Interviewer: The target is a Pseudomonas diguanylate cyclase, or one domain of it: MALLMLDIDRFKLINDNWGHSTGDEVLKHLATLCSALVRPQDLMARYGGEEFCVLMPGIGIEQASVMAETLRAAVAQSVCLPNPQTMLSTAPSPEVRLTISIGVAELLQDDCHSLEELVARADRRLYAAKQNGRNQVVADDALVAMRQT

The starting minibinder is: MSYFFNIIKLKEMIKKYNPELYEKYKDLFEEIIKKGGSATKEELLELIKAHFEQFEYFEEHPEEYEEFLKQ

Predicted structure:
């Protein structure tokens, strides 16, 4: 069982520049786009306001990483067309373009001893994806945080 | 289209194929759907458990799993 943890890059900026009604439409856009790409057995759930998870039974870390990259690329290439009557008059564009960052973990290959540990590992890799410059997938602890020293 | 559509599908799948598991988690599904599909950390862990338990059932019942996948 693999888990993807997803977060919308710079979602506060979207809310600040287009307004919260547009931010809600961006959340719906993300959920709709990703739900259309995942398998019938996969579960997509919203978590923590702007975060989402995808549960993927019966696949390993490699296949889960391919799906995560598919989702990332599809979102990066997509355009959200929110309601112009509810966006801020100062909105920079009638269109919203966005990216996501993704952390990927797999229950057995990552040697998780609980579902809590699976979630924590995917979440830590999501944090690393954001620290490494956003708009990317992290599926391996070797890719967690590269620092200048 | 609602971004909680996948949660409704999970609920209906479990209710059809594993009614005892559905009774265990039905209040969880109703609460998350009521909130527009947004889960707390505790609710997310419960969703992961419910999904994992249902797919353990499907491993033991491959005919029902094939039926589910055919829609």
């Amino acid at each position: 069982m693999a888990l993807l943890m997803l977060d919308i890059d710079r979602f506060k900026l979207i809310n600040d520049n287009w307004g919260h009604s547009t931010g809600d439409e961006v959340l719906k856009h993300l959920a709709t786009l990703c739900s259309a790409l995942v398998r019938p057995q996969d579960l997509m759930a919203r978590y923590g306001g702007e975060e989402f998870c995808v549960l993927m039974p019966g696949i390993g870390i490699e296949q889960a990483s391919v799906m995560a990259e598919t989702l990332r690329a599809a979102v990066a290439q997509s355009v959200c067309l929110p309601n112009p009557q509810t966006m801020l008059s100062t909105a920079p564009s009638p269109e919203v373009r966005l990216t996501i960052s993704i952390g990927v973990a797999e229950l057995l290959q990552d040697d998780c001893h609980s579902l809590e540990e699976l979630v924590a590992r995917a979440d830590r890799r999501l944090y690393a994806a954001k620290q490494n410059g956003r708009n990317q997938v992290v599926a391996d602890d070797a890719l967690v945080a590269m620092r200048q020293t | 289209m609602s971004y909680f559509f996948n949660i409704i599908k999970l609920k209906e799948m479990i209710k059809k194929y594993n009614p005892e598991l559905y009774e265990k988690y039905k209040d969880l599904f109703e609460e998350i759907i009521k909130k527009g599909g947004s889960a707390t950390k505790e609710e997310l862990l419960e969703l992961i458990k419910a999904h994992f338990e249902q797919f353990e059932y499907f491993e033991e019942h491959p005919e029902e799993y094939e039926e589910f996948l055919k829609q």

How does it sit?

Designer: All structures and outcomes here are computed predictions, not laboratory measurements. The binder's helix 3 lays Leu44, Ile48 and His51 across the target's strands, around Leu43, Cys53 and Leu55. Helix 1 meets target Leu43 through Arg46, a loop pairs its backbone with target Arg46, and helix 4 rests against target Pro40 and Gln41.

Interviewer: Tighter or looser binding after the binder mutations Asn6Asp, Ile48Gln and Phe52Tyr?

Designer: Far looser, as predicted. In helix 3, Gln48 keeps target Leu55 but loses Leu115, while Tyr52 still meets target Met1. Asp6 adds a hydrogen bond to the target's Met44 backbone. A polar amide among leucines may be the cost, though no mutation is isolated.

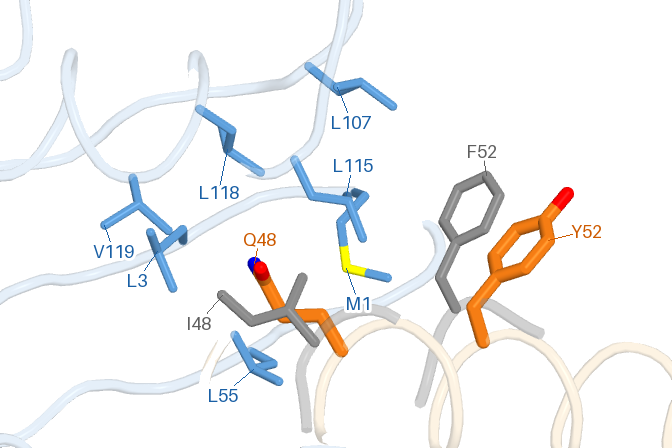
Ile48Gln and Phe52Tyr, with old side chains gray and new ones orange, and target residues including Met1, Leu55 and Leu115 blue. The close-ups each come from a single predicted structure, whose polar contacts are dashed; the discussion ignores those that don't recur across predictions.

Interviewer: Would Ile7Asp, Lys41Leu and Phe55Pro disrupt binding?

Designer: Yes, predicted binding is badly disrupted. The variant cannot be placed reliably, so I can only infer why: aspartate puts charge where isoleucine met target Ala45, and proline may distort helix 3.

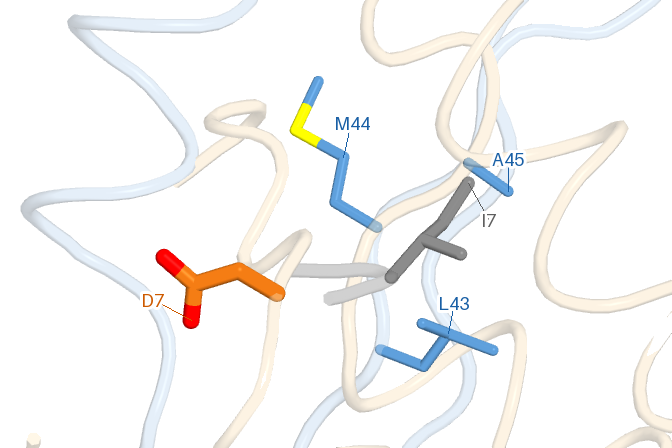
Ile7Asp, overlaid on the incumbent's pose, with target Leu43, Met44 and Ala45.

Interviewer: Rate Leu10Ile, Leu44Phe and Phe55Arg: helps, hurts, or neutral?

Designer: Hurts greatly in the prediction. The original side chains touch target residues including Leu43, Cys53 and Pro57. Extra bulk or charge may suit that surface poorly, but no dependable arrangement emerges to show it.

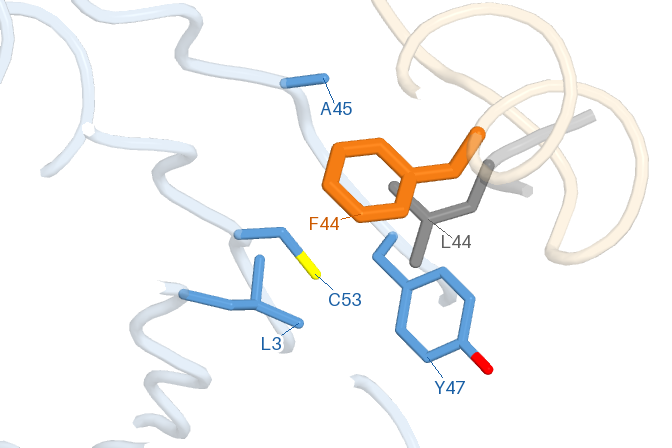
Leu44Phe with target Ala45, Tyr47 and Cys53.

Interviewer: Quick check on Met1Glu, Thr40Val and Leu69Gln: gain, loss, or wash?

Designer: A large predicted loss. Binder positions 1 and 40, both in loops, only graze the target before and after, and position 69 in helix 4 loosens its contact with target Gln41. These small changes don't explain the result.

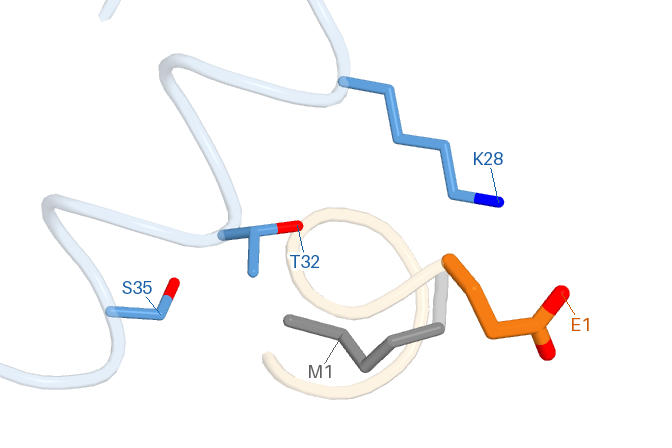
Met1Glu with target Lys28, Thr32 and Ser35.

Interviewer: Is the variant with Lys9Gln, Leu45Pro and Phe68Val a downgrade?

Designer: Yes, a steep computed downgrade. Pro45 keeps target Glu116 but loses Val119, and Val68 gives up the phenylalanine's hold on target Pro40 and Gln41. Proline probably strains helix 3, and valine seems too short to reach that loop.

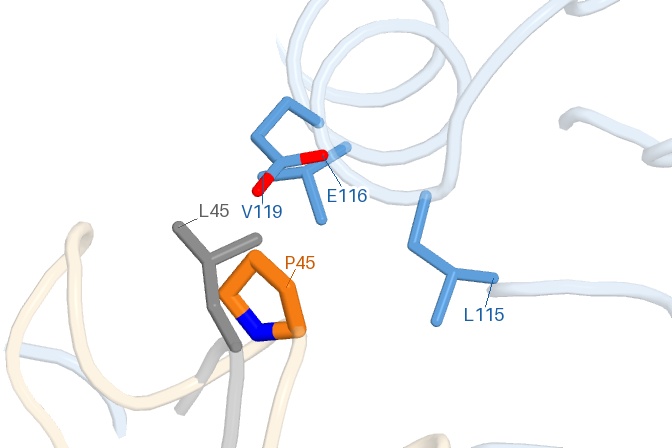
Leu45Pro with target Leu115, Glu116 and Val119.

Interviewer: Tag Leu44Ala, Leu45Ala and Leu69Asn: better, worse, or tie?

Designer: Predicted to be much worse. Ala44 loses target Cys53, Ala45 loses target Glu116 and Val119, and Asn69 only brushes target Gln41. The backbone pairing with target Arg46 also goes. Trimming neighbouring leucines together may remove too much nonpolar surface.

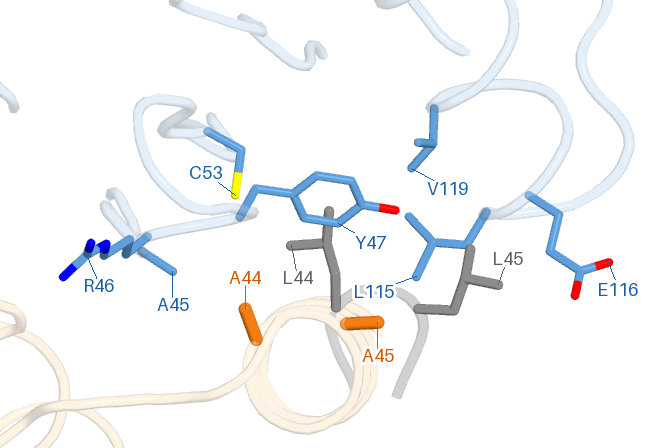
Leu44Ala and Leu45Ala with target Tyr47, Cys53, Glu116 and Val119.

Interviewer: Tighter or looser after Leu47Phe, Ile48Val and Phe55Leu?

Designer: Much looser, as modelled. All lie in helix 3, where Leu47 skims the target, Ile48 meets target Leu55 and Leu115, and Phe55 covers target Gln41 and Pro57. The variant's placement is too uncertain to identify a cause.

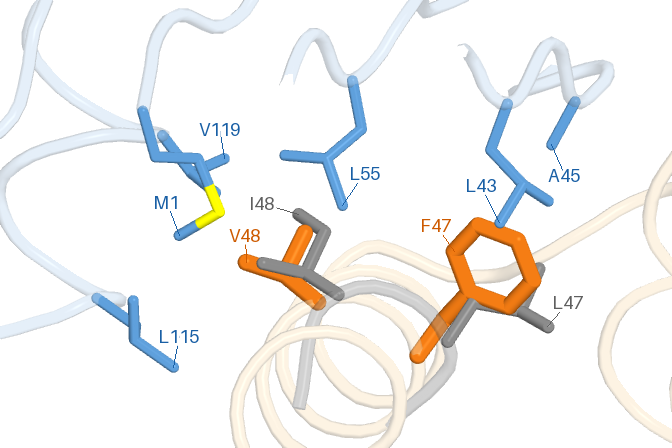
Ile48Val and Leu47Phe with target Leu43, Ala45, Leu55 and Leu115.

Interviewer: Would Ala39Pro, Ile48Val and Leu69Phe disrupt binding?

Designer: Yes, predicted binding weakens. Val48 retains target Leu55 and Leu115, and Phe69 adds target Pro40, but the binder's loop loses its backbone hydrogen bond to target Arg46. Proline lacks an amide hydrogen and restricts the backbone, which may explain that.

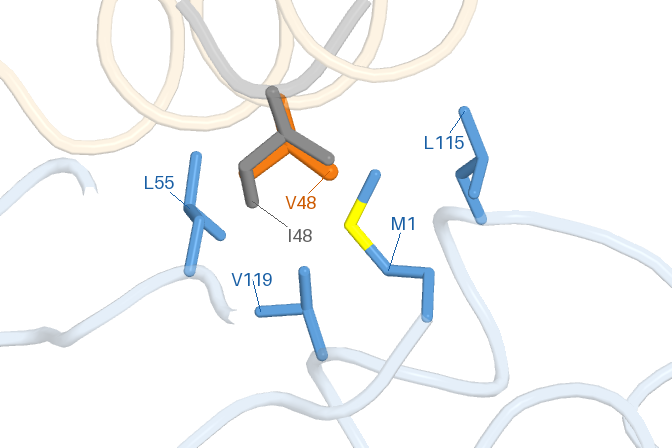
Ile48Val with target Leu55, Leu115 and Val119.

Interviewer: Do Tyr3Leu, Asn6Lys and Ile7Val help, hurt, or neither?

Designer: They are predicted to hurt severely. In helix 1, the new leucine touches more of the target but lacks tyrosine's hydrogen bond to target Arg46. Lys6 leaves target Leu43 and Met44 for Ser35, and Val7 loses target Ala45. Perhaps the long, charged lysine fits poorly beside that strand.

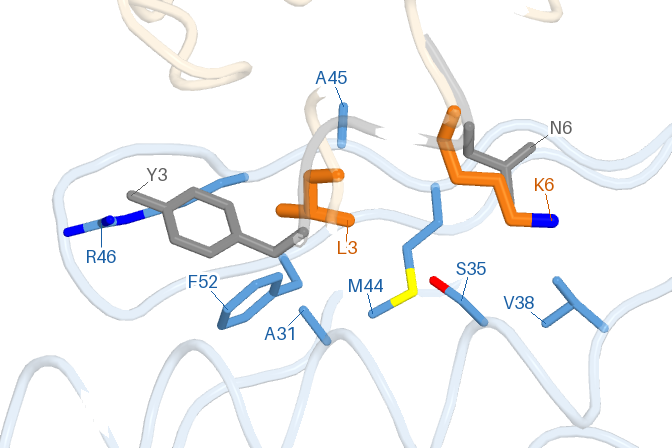
Tyr3Leu and Asn6Lys with target Ala31, Ser35, Met44 and Arg46.

Interviewer: Quick check on Asn6His, Ile7Val and Phe68Trp: gain, loss, or wash?

Designer: A predicted gain, so this becomes the incumbent, with all its mutations carried forward. His6 hydrogen-bonds to the target's Ser35 and Met44 backbone, Trp68 keeps target Pro40 and Gln41, and Val7 makes only glancing contact. Histidine's ring can both donate and accept hydrogen bonds, which may suit this spot, while tryptophan offers a broader face. Neither can claim the credit alone.

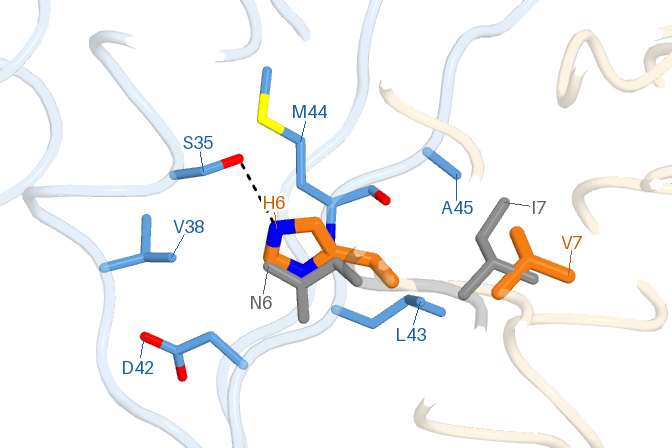
Asn6His and Ile7Val with target Ser35, Leu43, Met44 and Ala45.

Interviewer: Should Tyr3Met, Phe5Glu and Leu44Ala count as a downgrade from the incumbent?

Designer: No, a predicted upgrade, and these mutations join the incumbent. Met3 gives up the hydrogen bond to target Arg46 but adds target Met44 and Ala45, perhaps because a flexible chain settles into that patch. Binder position 5 stays off the interface, where glutamate may suit the solvent. Ala44 keeps target Tyr47 and loses Cys53, so alanine is tolerable here, at least in this company and with binder Leu45 intact.

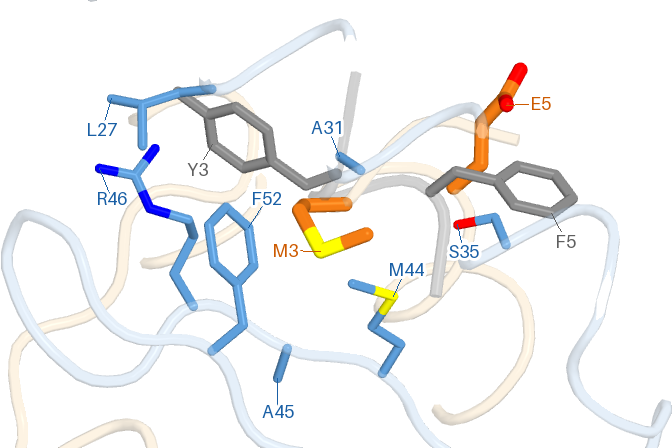
Tyr3Met and Phe5Glu with target Ala31, Met44, Ala45, Arg46 and Phe52.

Interviewer: Tag His6Gln, Leu28Thr and Phe52Met: better, worse, or tie?

Designer: Worse, by the prediction. Gln6 loses the hydrogen bond to target Ser35, and Met52 only skims the area where phenylalanine lay against target Met1, Leu107 and Leu115. Position 28, in binder helix 2, has no lasting contact either way. The rings plausibly fill their sites better than flexible chains.

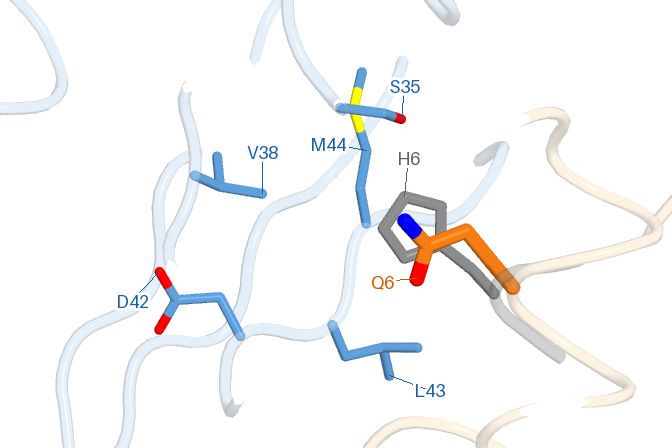
His6Gln with target Ser35, Asp42 and Met44.

Interviewer: Tighter or looser after Ala39His, Ala44Tyr and His51Trp?

Designer: Far looser is the prediction. His39 bonds to the target's Arg46 backbone, where alanine paired with Gly48, and Tyr44 adds target Ala45 and Cys53. But Trp51 loses target Leu43 and the hydrogen bond to the target's Gln41 backbone, which may outweigh those additions.

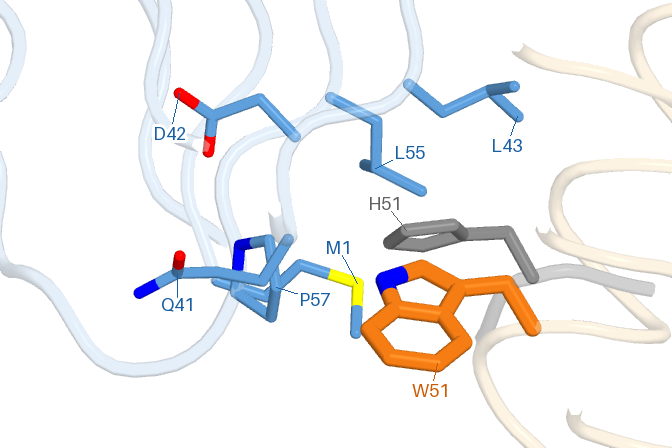
His51Trp with target Gln41, Leu43, Leu55 and Pro57.

Interviewer: Would Leu47Trp, Ile48Leu and His51Trp disrupt binding?

Designer: Yes, modelled binding suffers greatly. Trp47 settles against target Leu43 and Ala45, and Leu48 keeps the isoleucine's partners. Yet Trp51 again lacks the bond to target Gln41, and binder Phe55 again loses that residue. The repetition suggests tryptophan is too bulky to replace this histidine.

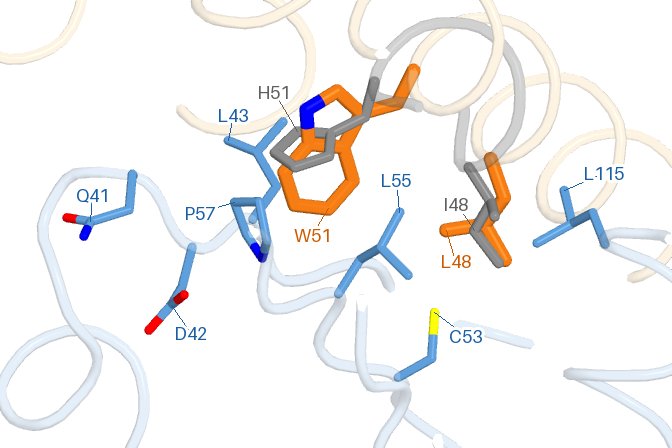
His51Trp and Ile48Leu with target Gln41, Leu43, Leu55 and Leu115.

Interviewer: Rate Met3Phe, Ala44Arg and Lys49His: helps, hurts, or neutral?

Designer: Hurts predicted binding badly. The binder shifts, Phe3 leaves the patch methionine filled, and His6 loses target Ser35 and Met44. Arg44 sits close to target Arg46, probably repelling it despite bonding to its backbone. His49 replaces a salt bridge to target Glu116 with a hydrogen bond.

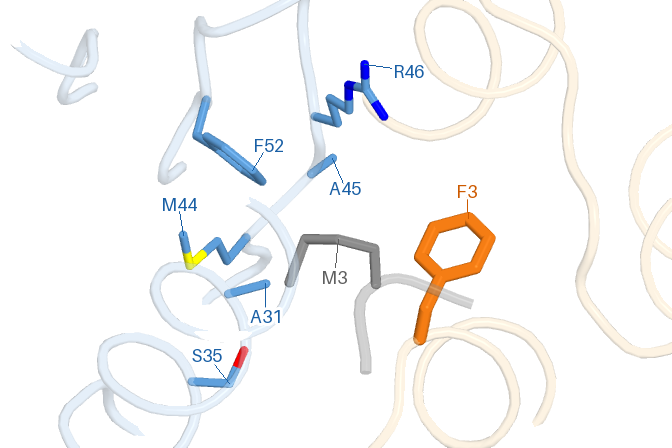
Met3Phe with target Ala31, Met44, Arg46 and Phe52.

Interviewer: Quick check on Lys41Gln, Leu45Tyr and Ile48Ala: gain, loss, or wash?

Designer: A heavy computed loss. Gln41 gains a hydrogen bond to the target's Tyr47 backbone, and Tyr45 trades target Glu116 for Tyr47 and Leu115. Ala48 scarcely reaches the surface isoleucine covered, and binder Lys49 loses its salt bridge. A gap in the nonpolar centre is a likely contributor.

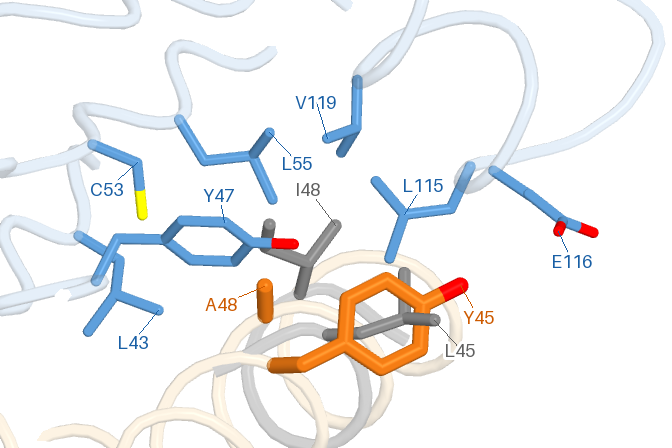
Ile48Ala and Leu45Tyr with target Tyr47, Cys53, Leu55, Leu115 and Glu116.

Interviewer: Which design comes out best overall?

Designer: The incumbent carrying Tyr3Met, Phe5Glu, Asn6His, Ile7Val, Leu44Ala and Phe68Trp. It is predicted to bind better than the start, with a confidently modelled interface.

Its sequence is: MSMFEHVIKLKEMIKKYNPELYEKYKDLFEEIIKKGGSATKEEALELIKAHFEQFEYFEEHPEEYEEWLKQ

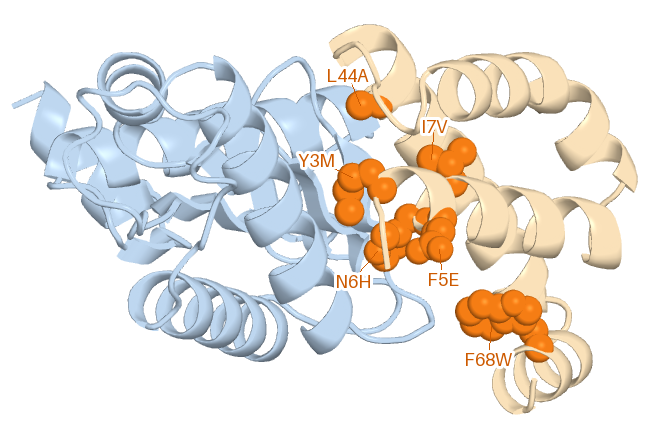
The final complex, with the target pale blue, the binder pale orange and side chains that differ from the start as orange spheres.

Interviewer: What does this target want from a binder?

Designer: The mutations come in groups, so individual preferences are inferences. In helix 3, the predictions favor nonpolar Ile48 against target Cys53, Leu55 and Leu115, and aromatic Phe52 against target Met1, Leu107 and Leu115. They favor His51 bonding to the target's Gln41 backbone, Phe55 over target Pro57, and Leu45 and positively charged Lys49 beside target Glu116.

In helix 1, they favor flexible, nonpolar Met3 by target Ala31 and Phe52, and a hydrogen-bonding ring, His6, by target Ser35. In helix 4, they favor a large aromatic at position 68 against target Pro40 and Gln41.

They disfavor variants that replace binder Ile48 or Leu45, put tryptophan at 51, add bulk or positive charge at 44, or bring proline into helix 3 or the loop before it. Added contacts do not reliably improve predicted binding when the central ones are lost.